User: The target is a type II toxin-antitoxin system RelE/ParE family toxin from Cellvibrio.

Target: MMATFYFTEQAEKDLEAIIDFTVQRWGAAQSHNYIDDLEVLAQILADNPLLGAEREELSQGLRSFPYQSHLLFYVLQKDGITIVRVLHTSVDVVRYF

Starting nanobody: QVQLQESGGGLVQAGGSLRLSCAASGSLASFNYVGWYRQAPGKLRELVAAITNSNIAVYADSVKGRFTISRDNAKNTVYLQMNSLKAEDTAVYYCNALRRGGLSQYSYWGQGTQVTVSS

Structure prediction before any mutation:
Amino acid sequence: MMATFYFTEQAEKDLEAIIDFTVQRWGAAQSHNYIDDLEVLAQILADNPLLGAEREELSQGLRSFPYQSHLLFYVLQKDGITIVRVLHTSVDVVRYF
Amino acid sequence: QVQLQESGGGLVQAGGSLRLSCAASGSLASFNYVGWYRQAPGKLRELVAAITNSNIAVYADSVKGRFTISRDNAKNTVYLQMNSLKAEDTAVYYCNALRRGGLSQYSYWGQGTQVTVSS
């Protein structure tokens, strides 16, 4: 049985902003590819939760994993992960934790 | 059903290289990702590397900088180039592919290929 991934409400809002930007810059087809790849990556991370780098300096139990121009931030759950933020690599991440 | 066949394993000296291949019986592009896991005696199976249909690759920390995953959709084959091999890399290496279909997810596994790294 495969592990489960969840997105917080804030992570969903982060994604919506990224999708809107991607559609405007590169069109709908690229946006669909972004979503598909993100879901695949989320499944890989849920099944292998220690892949991400530990980010204890930001918050207890937090891990991050790079995806395109963004970082996925997540925490471990009993049978998977919860993705808490999706932030552009250029932002000052301390301000979001 | 989809079949995955690994090849390229064998005995190699520490510091050496091997290239593993995973041939799929169906279209490789139909999988959401394909990857490699390994299992050493007495240990749990662990992810080594995976590559998505859009060629995004992920690696376990223990192999970053030494191993490279790639795919050739025309040949329906995924490769794992393993350089600078260490004794700790000794394991059976399994090809794994995932396909999502509606509400279900399907995971396919090869039979495995032995990699043995000697001192």
């Amino acid at each position: 049985m495969m592990a489960t991934f969840y997105f917080t409400e804030q992570a969903e809002k982060d994604l919506e902003a990224i999708i809107d930007f991607t559609v405007q810059r590169w069109g709908a087809a690229q946006s669909h590819n972004y979503i598909d790849d993100l879901e695949v990556l989320a499944q890989i991370l849920a099944d292998n939760p220690l892949l991400g780098a530990e980010r204890e300096e930001l918050s207890q139990g937090l891990r991050s994993f790079p995806y395109q121009s963004h970082l996925l931030f997540y925490v471990l759950q009993k049978d998977g992960i919860t993705i808490v933020r999706v932030l552009h690599t250029s932002v000052d991440v301390v301000r979001y934790f | 059903q989809v079949q995955l066949q690994e090849s390229g394993g064998g005995l190699v000296q520490a510091g050496g290289s091997l290239r593993l291949s995973c041939a799929a019986s169906g279209s490789l592009a139909s999988f959401n990702y394909v990857g490699w896991y390994r299992q050493a005696p007495g240990k749990l199976r662990e992810l080594v590397a995976a590559i998505t249909n859009s060629n995004i690759a992920v690696y376990a920390d223990s192999v970053k900088g030494r191993f490279t995953i790639s795919r050739d959709n025309a040949k329906n084959t995924v490769y794992l180039q393993m350089n600078s091999l260490k004794a700790e890399d000794t394991a059976v290496y399994y090809c794994n592919a995932l396909r999502r279909g509606g509400l279900s997810q399907y995971s396919y596994w090869g039979q495995g290929t032995q990699v043995t790294v000697s001192s």

Reply: All structures and outcomes here are computed predictions, so real binding may differ.

User: What does N53→K/I56→F do in the binder's CDR2?

Reply: N53 has no stable contact, while I56 rests against target D37 and Y67. Predicted binding is stronger, making this candidate the reference to build on. F56 meets target L41 and Y67, and K53 stays free, suggesting that the ring helps by covering a hydrophobic patch.

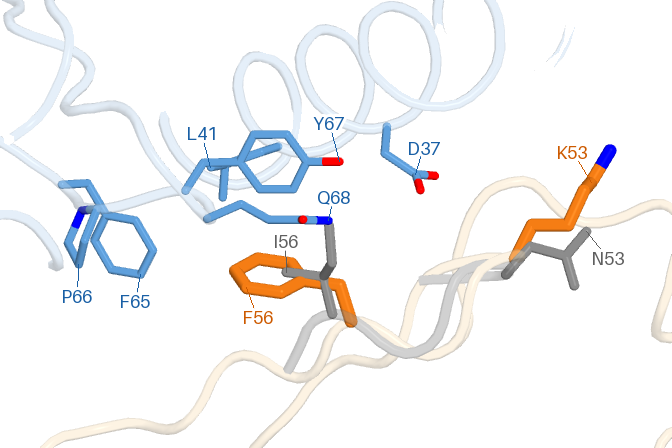
I56→F/N53→K near target D37, L41 and Y67, with old side chains gray, new ones orange and target residues blue. Each close-up shows one of several predicted models, with close polar atoms joined by dashes; the discussion ignores those that don't recur across predictions.

User: And K53→R/F56→L?

Reply: K53 is free, and F56 touches target L41 and Y67. The candidate is predicted to bind more weakly. R53 finds no partner, and L56 keeps only target Y67, probably being too small to span the patch.

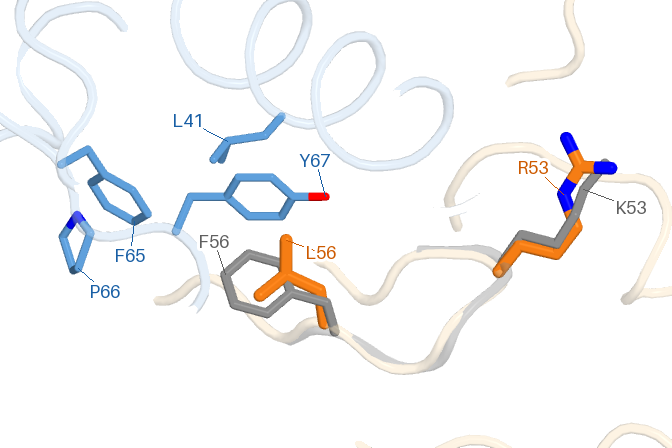
F56→L/K53→R with target L41, F65 and Y67.

User: What about F56→L/Y59→P?

Reply: Besides that ring, this replaces Y59, which grazes target L51. Predicted binding is much weaker, with no reliable pose. Proline may distort the backbone, compounding the ring's loss.

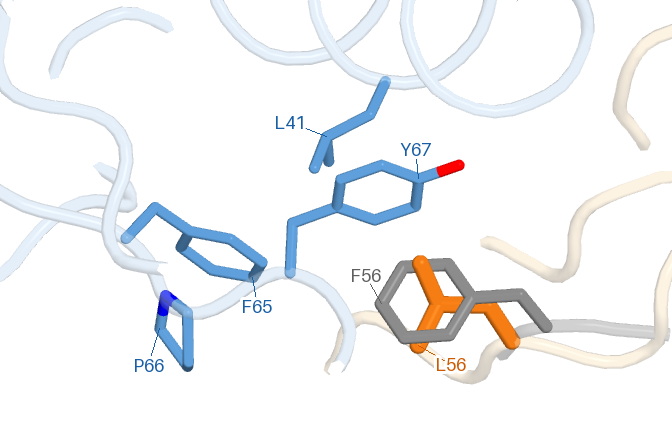
F56→L beside target L41, F65 and Y67.

User: How does S54→N/Q105→L fare?

Reply: S54 hydrogen-bonds to target D37, and Q105 in CDR3 touches target M2. The pair is expected to enhance affinity and becomes the reference. N54 keeps the bond and also lies against target N33 and D37, while L105 stays on target M2. The longer amide may fit more snugly, though either mutation could be responsible.

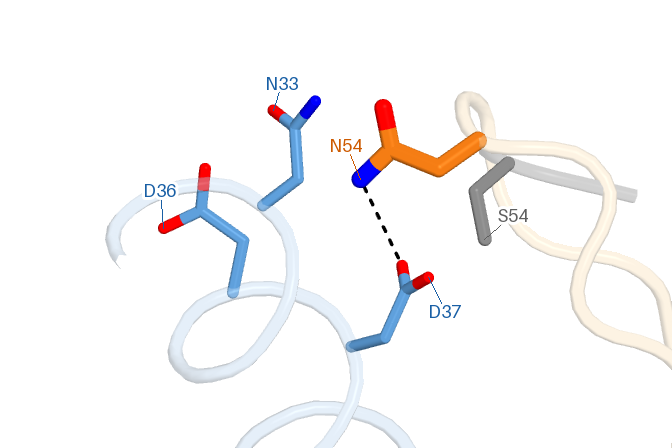
S54→N with target N33, D36 and D37.

User: Suppose we try Y33→W/N54→L?

Reply: Binder Y33, in CDR1, covers target V40 and I44, and N54 bonds to target D37. By the model, binding is far less likely. The pose shifts: W33 gains contacts, but L54 leaves target D37, and binder Y37 loses its bond to target N48. Added bulk or the missing amide could be the cause.

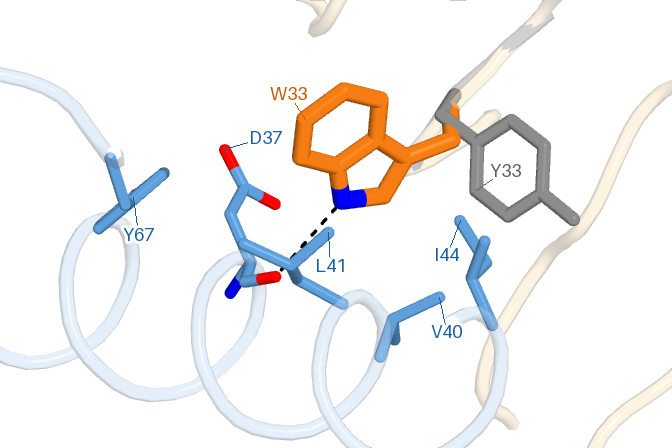
Y33→W near target V40, L41 and I44, with the old binder laid onto the new pose.

User: And Y33→F/N54→K?

Reply: The same contacts, including target V40 and D37, are at stake. Predicted binding is far weaker. No dependable pose emerges to explain it, although both this candidate and the previous one remove the amide of N54.

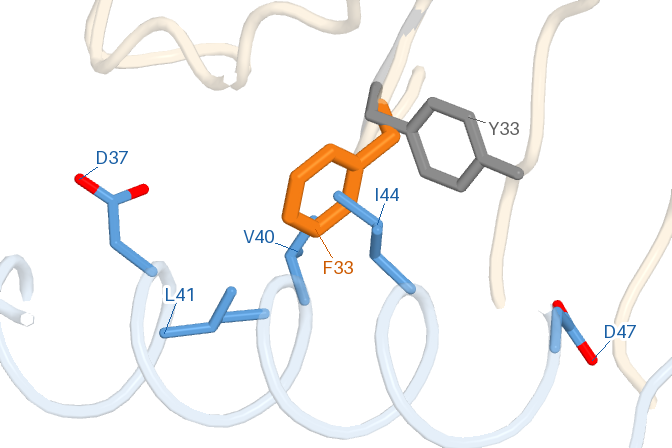
Y33→F overlaid on the reference pose, near target V40 and I44.

User: What happens with N54→K/V58→I?

Reply: N54 engages target N33 and D37, while V58 in CDR2 touches target I44 and F65. This is predicted to diminish binding sharply. I58 keeps its neighbors, but the pose moves, K54 bonds to target Q30, and binder T52 lets go of target D37. Disruption around that aspartate seems the likely cost.

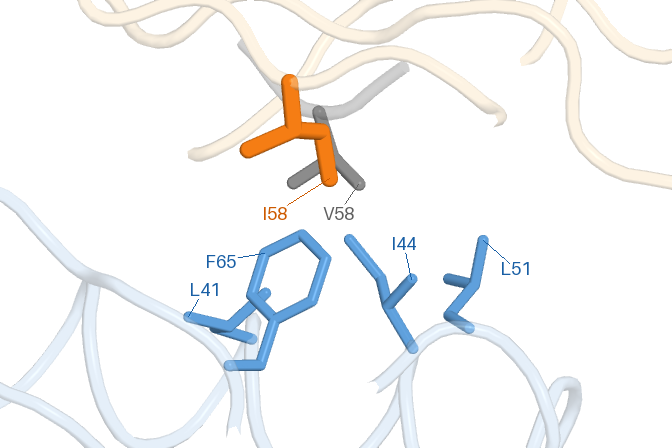
V58→I among target L41, I44, L51 and F65.

User: How about V58→S/Y59→L?

Reply: V58 sits against target I44 and F65, and Y59 skims target L51. The candidate is much less likely to bind, by the model. Its placement is uncertain, but polar serine plausibly suits these greasy neighbors poorly.

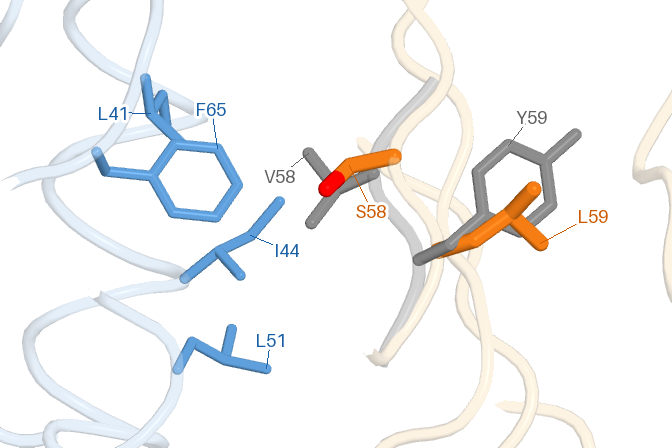
V58→S/Y59→L overlaid on the reference pose, near target I44, L51 and F65.

User: What does T52→D/F56→I do?

Reply: T52 in CDR2 hydrogen-bonds to target D37, and F56 contacts target D37, L41 and Y67. The mutations are expected to reduce affinity greatly. No clear pose results; repulsion between aspartates and loss of the ring are both possible causes.

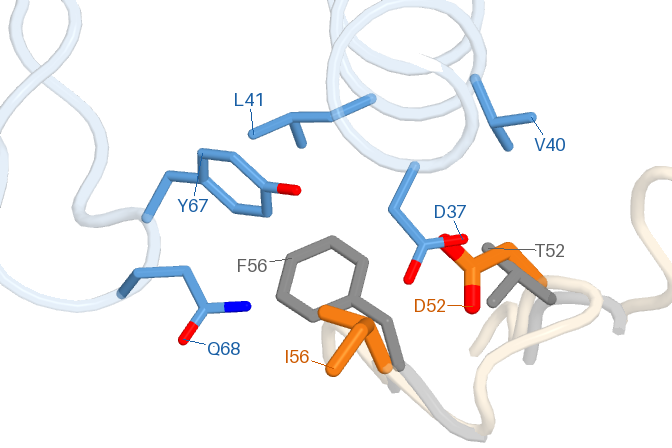
F56→I/T52→D overlaid on the reference pose, near target D37, L41 and Y67.

User: And Y33→G/R100→K/G102→R?

Reply: Binder Y33 covers target V40 and I44, while R100 and G102 in CDR3 lack stable contacts. This candidate is predicted to bind far more tightly and becomes the reference. G33 only brushes target V40, K100 forms a salt bridge with target E39, and R102 stays free. The N54 backbone also bonds to target D37, and F56 reaches target F65. Removing the tyrosine may let the loops settle differently, but no mutation is tested alone.

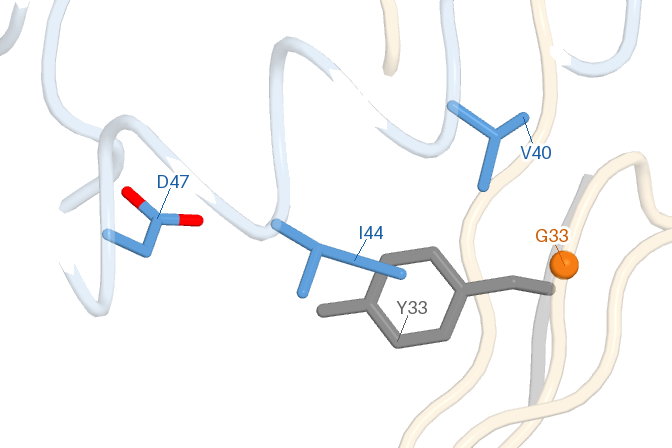
Y33→G with target V40, I44 and D47.

User: What about N55→D/V58→I?

Reply: N55 in CDR2 grazes target D37, and V58 now rests on target F65. Predicted binding is essentially unchanged, so the reference stays. D55 remains peripheral, while I58 adds target L41 and I44. Binder L47 loses target N48, perhaps offsetting that gain.

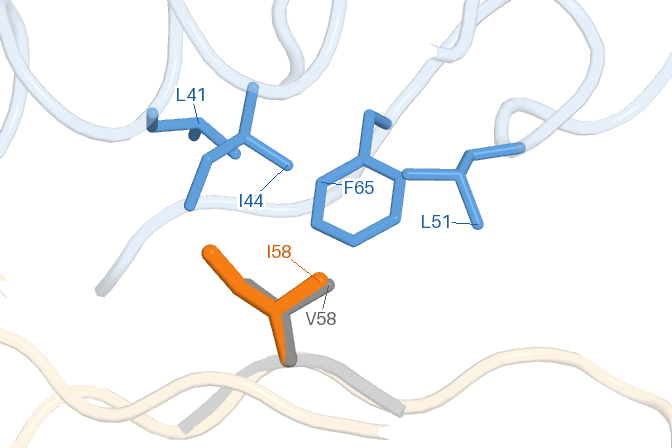
V58→I beside target L41, I44 and F65.

User: How does T52→I/N54→S/L98→M fare?

Reply: T52 and N54 both bond to target D37; L98 in CDR3 skims target M2, V40 and Q43. Predicted binding is weaker. S54 bonds to target D37 and Y67, and M98 reaches target I44, but I52 lacks a bonding hydroxyl and F56 loses target L41. Those losses may outweigh the gains.

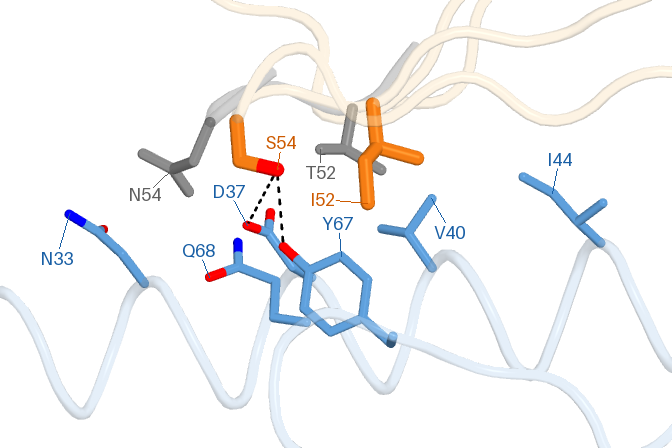
T52→I/N54→S with target N33, D37 and Y67.

User: Suppose we try T52→D/F56→W?

Reply: T52 touches target D37 and V40, and F56 spans target L41, F65 and Y67. The candidate is predicted to bind much more weakly. D52 bonds to target Y67 but sits close to target D37, and binder N54 loses contacts. W56 lies on target P66, Y67 and Q68. Charge repulsion probably contributes, as may the displaced ring.

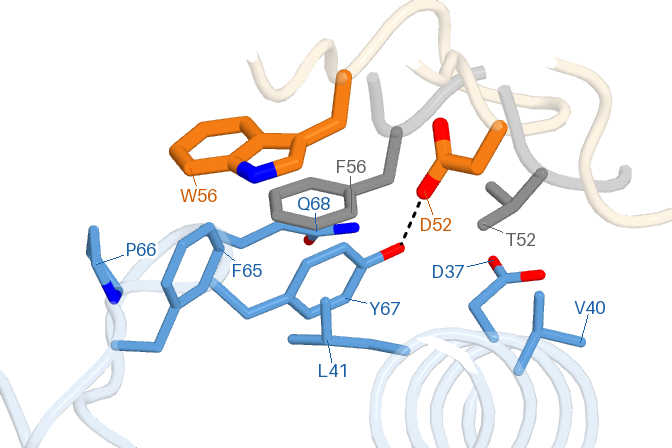
F56→W/T52→D with target D37, P66, Y67 and Q68.

User: And T52→S/K100→Y/S107→F?

Reply: T52 contacts target D37 and V40, K100 pairs with target E39, and S107 in CDR3 touches target M2. By the model, binding is far less likely, and no trustworthy pose appears. Losing the threonine's methyl, losing the salt bridge or adding bulk could each matter.

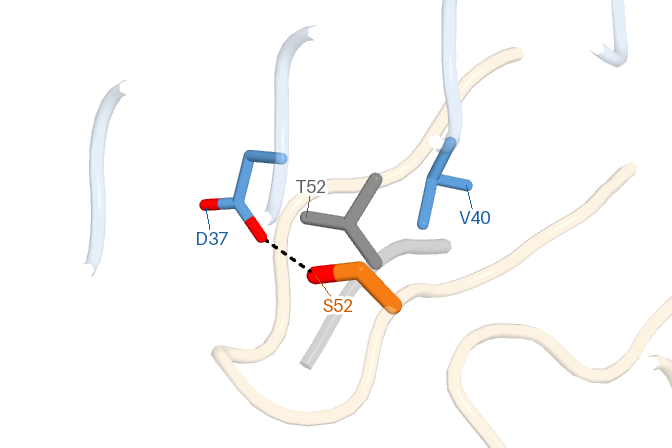
T52→S overlaid on the reference pose, near target D37 and V40.

User: What happens with N54→K/S107→D?

Reply: N54 bonds to target D37 through both side chain and backbone, and S107 touches target M2. This is expected to reduce affinity. Both replacements keep their neighbors, but K54 loses the side-chain bond, a plausible cause.

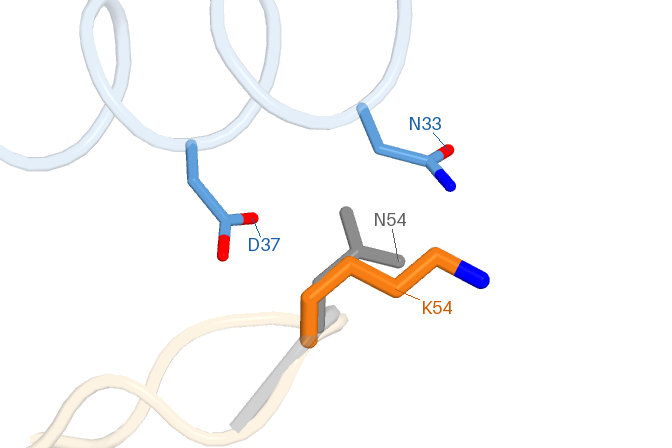
N54→K with target N33 and D37.

User: How about N54→A/L105→W?

Reply: N54 holds target N33 and D37, while L105 now rests on target Q43. The pair is predicted to diminish binding. A54 retains only the backbone bond. W105 spreads over target M2, F5, E39, V40 and Q43, while K100 stops nestling against target E39. The broader contact apparently fails to make up for the losses.

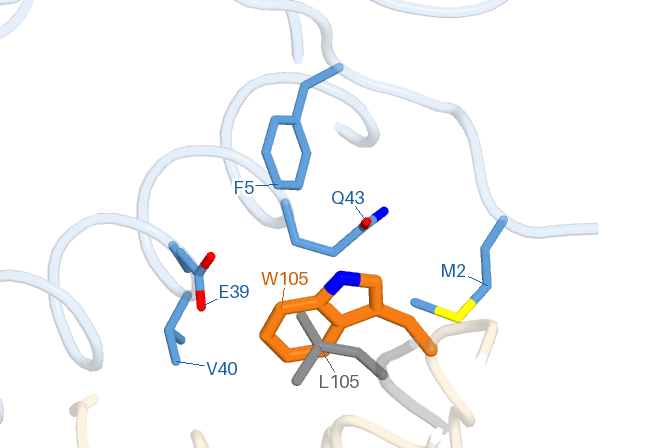
L105→W among target M2, F5, E39, V40 and Q43.

User: Which design comes out best?

Reply: The one carrying Y33→G/N53→K/S54→N/I56→F/R100→K/G102→R/Q105→L. It is predicted to bind far more tightly than the start, with a confidently modelled interface.

Sequence: QVQLQESGGGLVQAGGSLRLSCAASGSLASFNGVGWYRQAPGKLRELVAAITKNNFAVYADSVKGRFTISRDNAKNTVYLQMNSLKAEDTAVYYCNALRKGRLSLYSYWGQGTQVTVSS

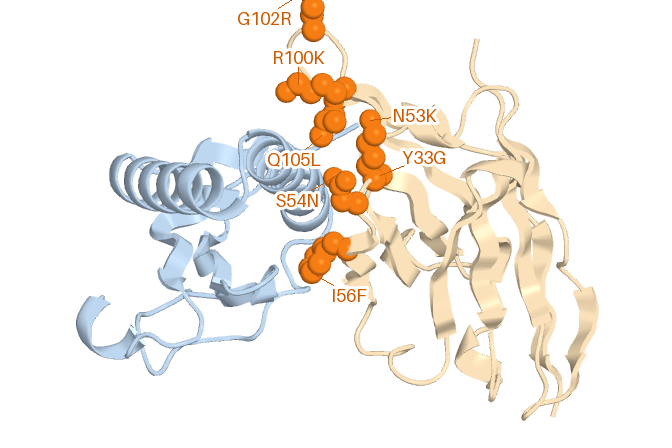
The whole complex, with the target pale blue, the binder pale orange and mutated side chains as orange spheres.

User: What does this target want from a binder?

Reply: The predictions favor an interface centered on CDR2. Neutral hydrogen-bond donors, T52 and N54, hold target D37, while F56 covers target L41, F65 and Y67. Valine or isoleucine suits binder position 58, beside target F65. In CDR3, positive K100 pairs with target E39, and L105 and S107 touch target Q43 and M2. Framework Y37 bonds to target N48, and framework L47 rests on target N48 and L51. Binder position 33 appears not to need a large side chain.

Because the mutations come in groups, individual preferences remain inferences. The predictions argue against a negative charge at binder position 52, replacing N54 or F56, serine at 58 and proline at 59. They favor preserving the bonds to target D37 over adding contacts with bulky side chains.